# Substitutions in a Nanobody Directed at DsrD

A glutamate projects from a helix of the bacterial protein DsrD, and three serines of the starting nanobody form hydrogen bonds with it. Around it lie nonpolar helical side chains and loops bearing lysines and further glutamates. All structures and outcomes here are predicted by computation, and none has been measured.

Target sequence: MGTPTVDQVAEAMLELVTVTKGKKNLKAPDLKKAMFEKFGEENIDKKMCKLAIRQLIDGGQCIYSYFGGSYITLPPEEGEEG

Starting nanobody: QLQLVESGGGLVQAGGSLRLSCTASGSILVAGWFRQGPGKEREFVASISWSSGYTYYADSVKGRFTISRDNAKNTLYLQMNSLKSEDTAVYYCAAIARYSRSGRYDHWGKGTRVTVSS

Co-folded model of the target and the binder:
Amino acid sequence: MGTPTVDQVAEAMLELVTVTKGKKNLKAPDLKKAMFEKFGEENIDKKMCKLAIRQLIDGGQCIYSYFGGSYITLPPEEGEEG
Amino acid sequence: QLQLVESGGGLVQAGGSLRLSCTASGSILVAGWFRQGPGKEREFVASISWSSGYTYYADSVKGRFTISRDNAKNTLYLQMNSLKSEDTAVYYCAAIARYSRSGRYDHWGKGTRVTVSS
């Protein structure tokens, strides 16, 4: 319990996006709702959720997909055949 | 490097139960079960995120199957209840490595056969 860090919120978001990849389309409000349910509304707020999403996007762990909507998903497969 | 070994498959009568296990070597972000029935393409069954425990189920198994994991043993489970003949398939354990840059299930076990008889 207690107040999570932005890193902890971002990791939980990444896990949710990953476990539902290709099965469910998740927008920022969907992630926020899931984090409020996970951490408790008194321990987390919208600003922390926005920072966590920004961290995932800026760090390249997630992207916005604009095909059919503004979904948060994993980067497409490219440059990995290294 | 991430290796997966399934066990627990077998012959079971309709309405019965069976528990599959999958032992992993290495760090998992997400793990799941897939299955391939006779003459069909491999299909998703269920997935679980390793640290947070978020789950997702195919509609055909909701309410009957439960995915779980034991982080200490690095082991994935699938409890299958109320089995039907259409659940007959080879079941595969699969994982997305924690440090994967692809976000794909790149690690697969060899499969364990489940046969549901009437």

Residues are numbered sequentially along each chain, without an antibody numbering scheme, which makes this glutamate target Glu15. Every substitution is in the nanobody, and each variant is compared with the parent sequence, the best design up to that point.

1. Lysine goes in place of Ser47, which hydrogen-bonds to the backbone of target Val19, and leucine in place of Tyr56, which rests on target Lys23. The pair is computed to be strongly unfavorable. No reliable complex is predicted, so the contacts offer no explanation.

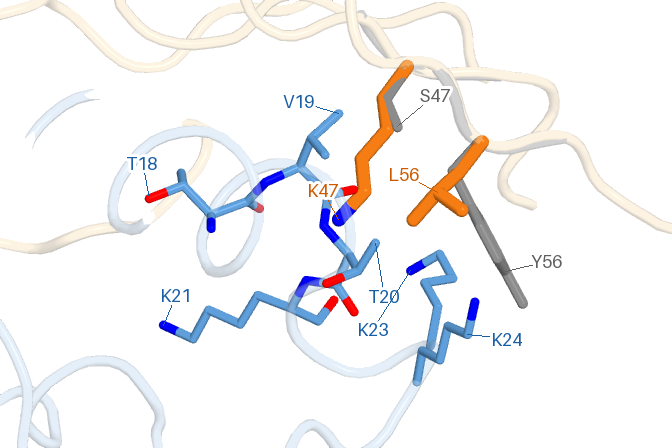
Lysine in place of Ser47 and leucine in place of Tyr56 near target Val19 and Lys23, with old side chains gray, new ones orange and target residues blue. In every panel, a dashed line is a polar contact in that particular model; the text goes by what most predictions agree on, which may be fewer bonds.

2. This variant has phenylalanine in place of Leu29, which touches target Thr18, and alanine in place of Ser52, whose side chain and backbone both bond to target Glu15. It is computed to be favorable and becomes the parent sequence. Phe29 spans target Leu14, Glu15 and Thr18, while Ala52 keeps the backbone bond and meets target Lys38. Broader packing may outweigh the loss of the serine hydroxyl and of the salt bridge from nanobody Arg98 to Glu15.

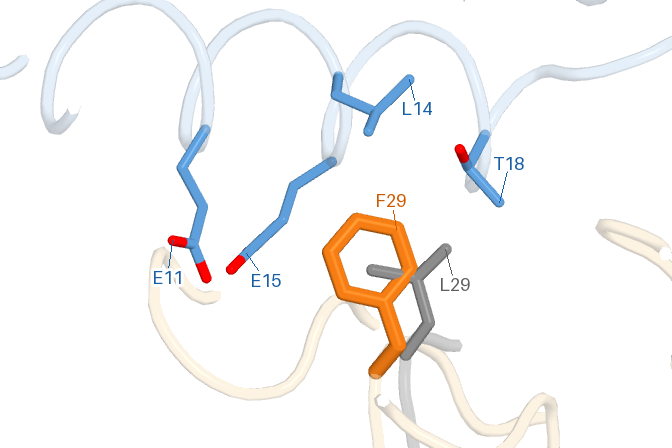
Phenylalanine in place of Leu29, beside target Leu14, Glu15 and Thr18.

3. Leucine returns in place of Phe29, which lies along the target helix, with threonine in place of Ser102, which grazes target Glu77. The result is computed to be unfavorable. Leu29 reaches only target Thr18, and nanobody Ser47 loses its hydrogen bond. The ring's wider reach probably matters, although Thr102, now skimming target Lys21, may also contribute.

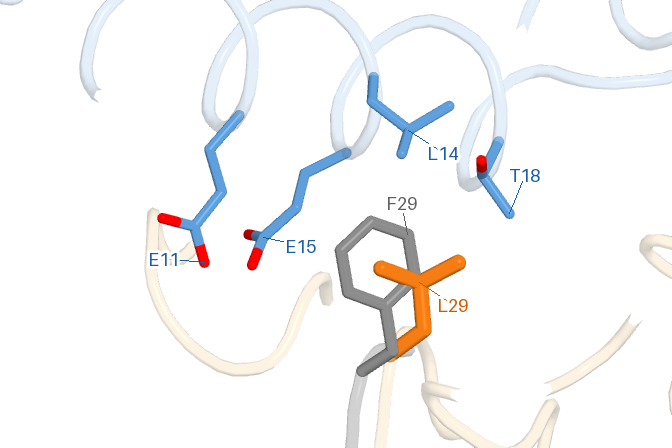
Leucine in place of Phe29, beside target Leu14, Glu15 and Thr18.

4. Glycine in place of Ser49 and isoleucine in place of Ser51 alter two residues that bond to target Glu15, by side chain and backbone respectively. Computed to be favorable, both are carried forward. Ile51 packs against target Glu11, and the backbones of nanobody Gly53 and Tyr54 now also bond to Glu15. Removing the side chain at 49 plausibly lets the loop close around the carboxylate.

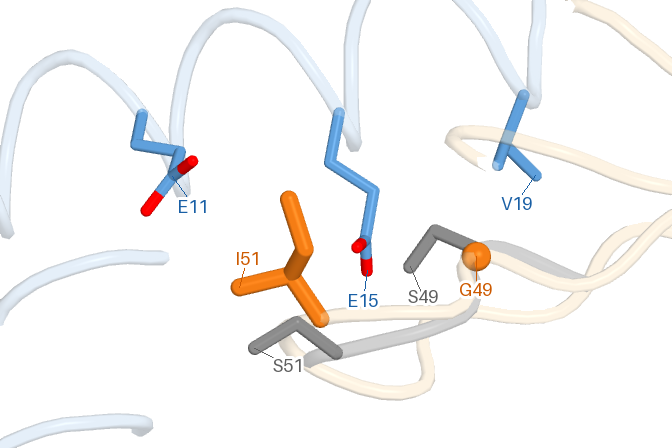
Glycine in place of Ser49 and isoleucine in place of Ser51, with target Glu11, Glu15 and Val19.

5. Aspartate stands in place of Tyr56, which covers target Val19, Thr20 and Lys23, and alanine in place of Gly103, which brushes target Lys21 and Leu74. The variant is computed to be neutral, and the parent sequence stays. Asp56 forms a salt bridge with Lys23 and Ala103 meets Leu74, perhaps offsetting the lost aromatic packing.

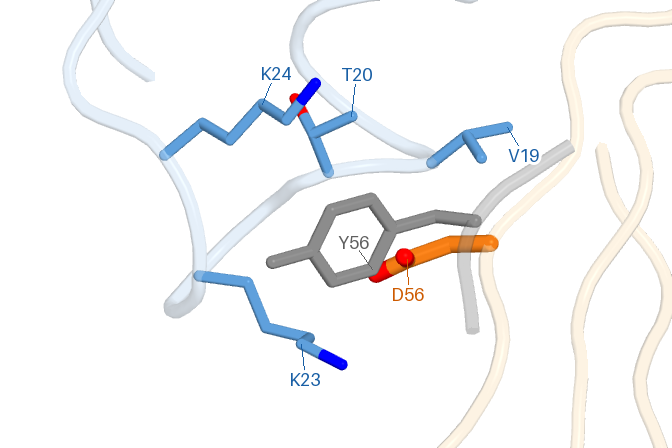
Aspartate in place of Tyr56, with target Val19, Thr20 and Lys23.

6. Methionine goes in place of Ser47, the partner of the target Val19 backbone, and arginine in place of Ala52, whose backbone bonds to target Glu15 and Lys38. Together they are computed to be strongly unfavorable. The nanobody has no dependable placement, and either long side chain could be responsible.

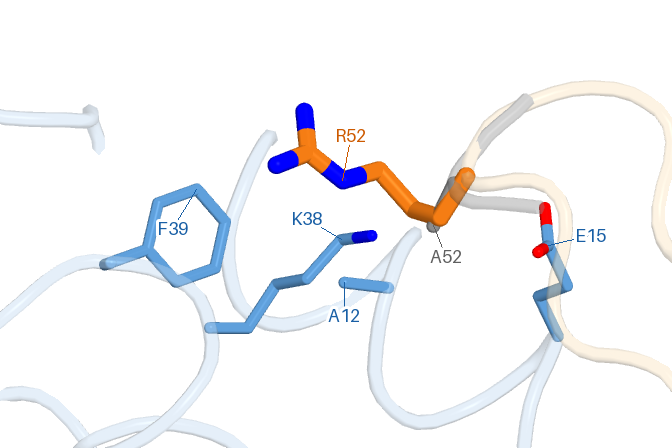
Arginine in place of Ala52, near target Ala12, Glu15 and Lys38.

7. Alanine in place of Ile51 shortens a side chain lying against target Glu11, while aspartate in place of Gly103 adds charge near target Lys21 and Leu74. This is computed to be unfavorable. The Glu11 packing disappears, and Asp103 pairs with Lys21 but sits close to target Glu77, where repulsion may cancel the gain.

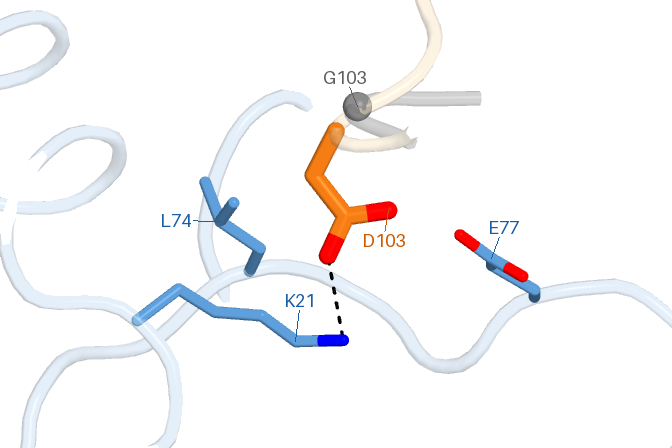
Aspartate in place of Gly103, among target Lys21, Leu74 and Glu77.

8. Phenylalanine is put in place of Tyr54, which contacts target Glu15, Leu16 and Met35, and leucine in place of Asp106, which has no consistent target contact. The variant is computed to be favorable and becomes the parent sequence. Phe54 adds target Ala12, Ala34 and Lys38 to its neighbors, suggesting that the ring fits this largely nonpolar pocket better without a hydroxyl. Leu106 makes no lasting contact, though an indirect contribution is possible.

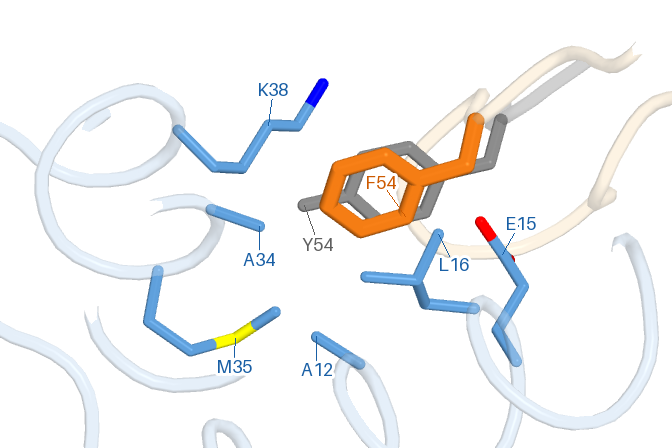
Phenylalanine in place of Tyr54, among target Ala12, Leu16, Ala34, Met35 and Lys38.

9. Arginine in place of Gly49, which lightly touches target Glu15 and Val19, accompanies threonine in place of Ser102, now hydrogen-bonded to target Glu77. The combination is computed to be strongly unfavorable. No credible complex emerges, possibly because arginine cannot fit between the loop and the target helix.

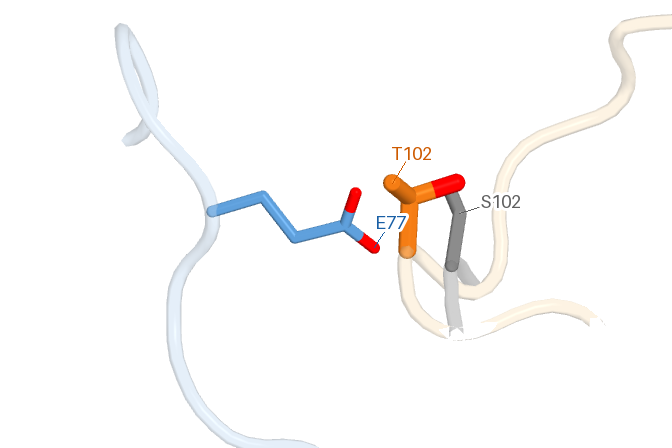
Threonine in place of Ser102, beside target Glu77.

10. Alanine goes in place of Gly49, beside target Glu15 and Val19, and asparagine in place of Thr55, which grazes Val19. The outcome is computed to be unfavorable. Ala49 contacts Glu15, but the backbones of nanobody Trp50 and Gly53 lose their bonds to it, and Asn55 finds no steady partner. Even a methyl group at 49 seems to disturb the loop.

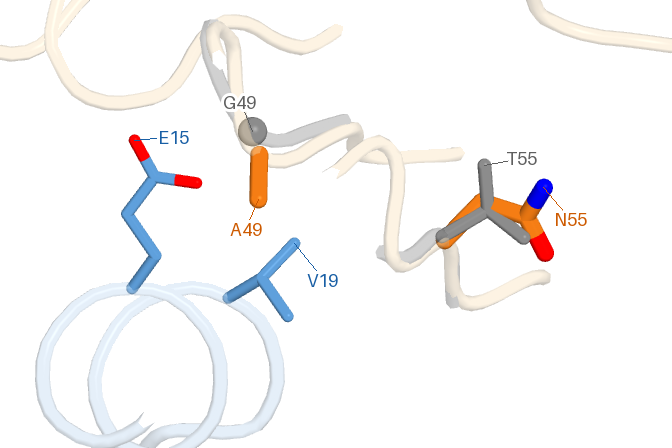
Alanine in place of Gly49 and asparagine in place of Thr55, with target Glu15 and Val19.

11. Aspartate appears in place of Tyr56, which now spans target Val19, Thr20, Lys23 and Lys24, with glutamine in place of Gly103, whose backbone bonds to target Lys21 and Glu77. The pair is computed to be unfavorable. Asp56 misses Lys24 and forms no salt bridge, while Gln103 trades both backbone bonds for packing against target Leu74. Nanobody Arg104 also loses contacts, so its loop may be displaced.

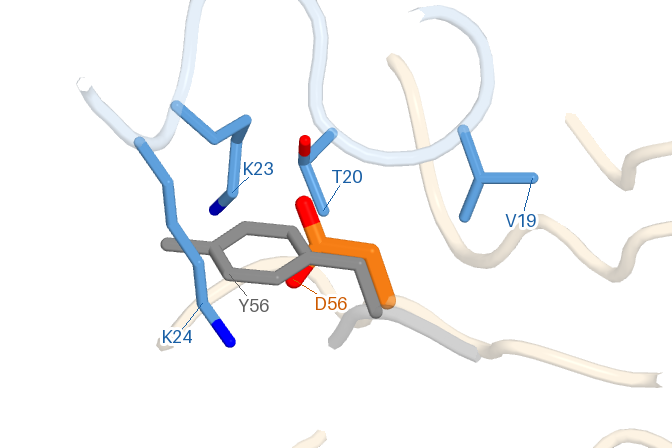
Aspartate in place of Tyr56, with target Val19, Thr20, Lys23 and Lys24.

12. Tyrosine in place of Gly49 adds a ring beside target Glu15 and Val19, and glycine in place of Ser102 removes the hydroxyl bonded to target Glu77. This variant is computed to be strongly unfavorable and yields no trustworthy complex. Crowding at 49 is the likely cause, as with arginine, although neither was tested alone.

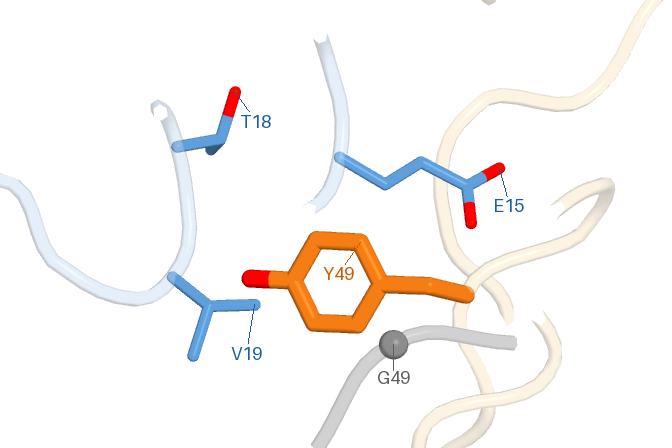
Tyrosine in place of Gly49, near target Glu15, Thr18 and Val19.

13. Asparagine goes in place of Ser47, bonded to the target Val19 backbone, and tyrosine in place of Gly53, whose backbone bonds to target Glu15. The effect is computed to be neutral, and neither is kept. Both bonds survive, suggesting that another small polar residue can serve at 47 and that 53 acts mainly through its backbone.

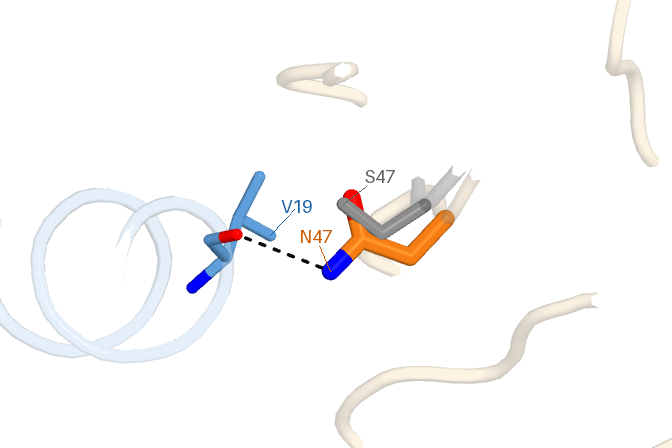
Asparagine in place of Ser47, beside target Val19.

14. Tyrosine stands in place of Phe29, which lies on target Leu14, Glu15 and Thr18, and phenylalanine in place of Tyr56, on target Val19, Thr20, Lys23 and Lys24. Computed to be neutral, the exchange leaves the parent sequence unchanged. Tyr29 gives up Leu14 but bonds to the Glu15 backbone, and Phe56 retains all but Val19. Either ring appears acceptable at these positions.

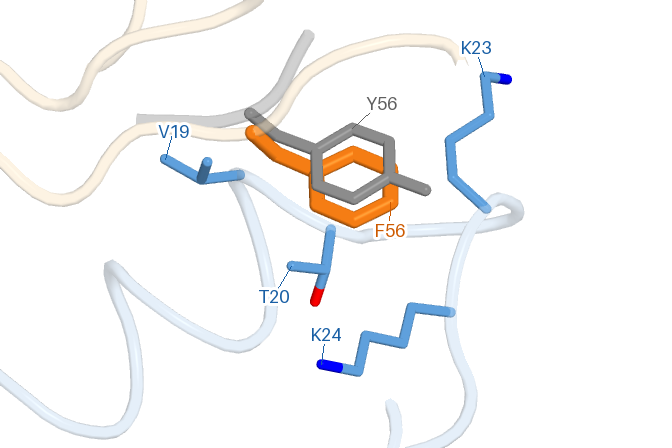
Phenylalanine in place of Tyr56, with target Val19, Thr20, Lys23 and Lys24.

15. Arginine in place of Ala52, which nestles against target Ala12 and Lys38, comes with leucine in place of Ile96, which skims target Thr18. The variant is computed to be unfavorable. Leu96 changes little and Arg52 reaches target Phe39, but nanobody Trp50 and Phe54 lose their contacts with target Glu15 and Ala34 respectively, perhaps because bulk shifts the loop. That a complex is still predicted hints that Met47 contributed to the larger loss in variant 6.

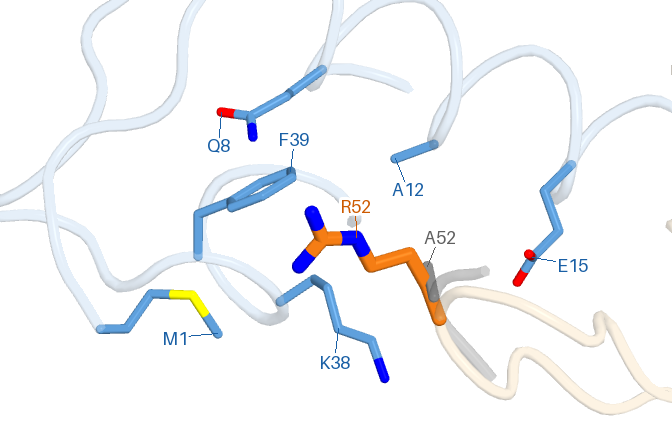
Arginine in place of Ala52, with target Ala12, Glu15, Lys38 and Phe39.

16. Lysine goes in place of Gly53, a backbone partner of target Glu15, and asparagine in place of Phe54, which occupies the pocket around target Leu16 and Met35. These are computed to be strongly unfavorable. Lys53 keeps the backbone bond, and Asn54 adds a side-chain bond to Glu15 but packs only against Leu16. A hydrogen bond apparently cannot replace the ring's packing, though the lysine may share the blame.

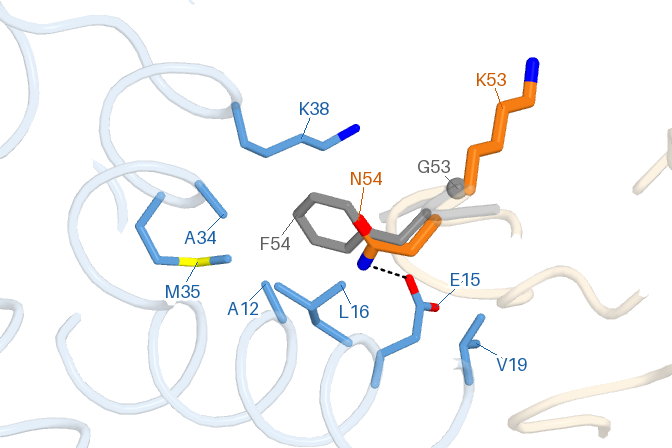
Lysine in place of Gly53 and asparagine in place of Phe54, with target Glu15, Leu16, Met35 and Lys38.

17. Asparagine in place of Ile51, which rests on target Glu11, is combined with arginine in place of Gly53, bonded through its backbone to target Glu15. The result is computed to be unfavorable. Asn51 exchanges packing for a hydrogen bond to Glu11, and Arg53 approaches the like charge of target Lys38. Both could unsettle the loop, where nanobody Phe54 loses its backbone bond to Glu15.

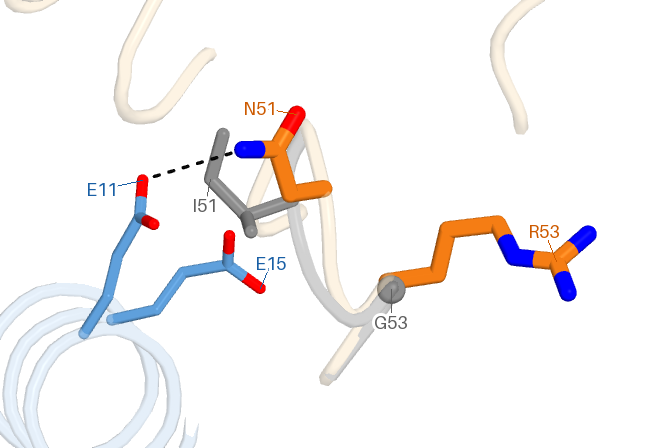
Asparagine in place of Ile51 and arginine in place of Gly53, with target Glu11 and Glu15.

18. Glycine in place of Ala52 removes the methyl group touching target Ala12 and Lys38, and arginine in place of Ile96 lengthens a residue that just reaches target Thr18. The pair is computed to be strongly unfavorable. Arg96 packs against Thr18, but Gly52 retains only its bond to target Glu15, and nanobody Ile51 and Phe54 both lose contacts. A more flexible loop, or displacement by the arginine, could account for this.

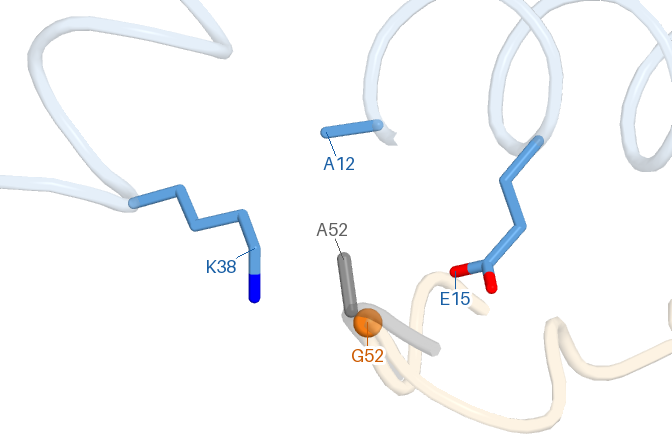
Glycine in place of Ala52, with target Ala12, Glu15 and Lys38.

The best design is variant 8, computed to be far more favorable than the starting nanobody. It carries Phe29, Gly49, Ile51, Ala52, Phe54 and Leu106.

Final sequence: QLQLVESGGGLVQAGGSLRLSCTASGSIFVAGWFRQGPGKEREFVASIGWIAGFTYYADSVKGRFTISRDNAKNTLYLQMNSLKSEDTAVYYCAAIARYSRSGRYLHWGKGTRVTVSS

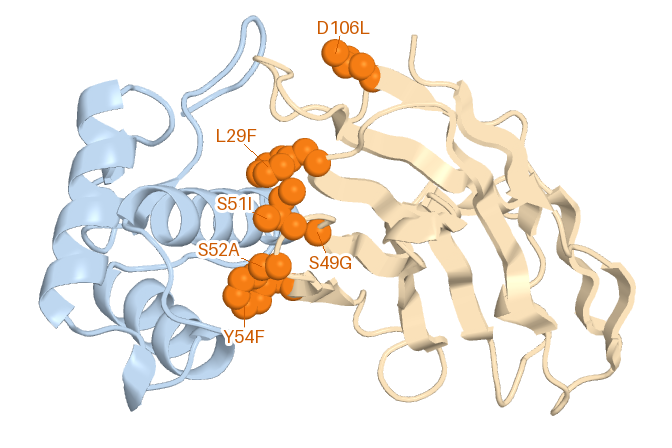
The final complex, with DsrD pale blue, the nanobody pale orange and the side chains that differ from the start as orange spheres.

Because the substitutions came in pairs, preferences at single positions are inferences. The predictions favor a nanobody loop, residues 50 to 54, that surrounds target Glu15 with backbone hydrogen bonds. It appears best supported by glycine at 49, isoleucine at 51 against target Glu11, alanine at 52, and phenylalanine at 54 in the pocket around target Leu16 and Met35. On either side, they favor an aromatic ring at 29 along the helix, a ring at 56 over target Lys23 (though aspartate was tolerated once), and a small hydrogen-bonding residue at 47. Nanobody Ser102, Gly103 and Arg104 complete the interface at target Lys21 and the acidic tail. The predictions argue against any side chain at 49, long ones at 47 or 52, glycine at 52, asparagine at 51 or 54, and charges placed beside like charges on the target.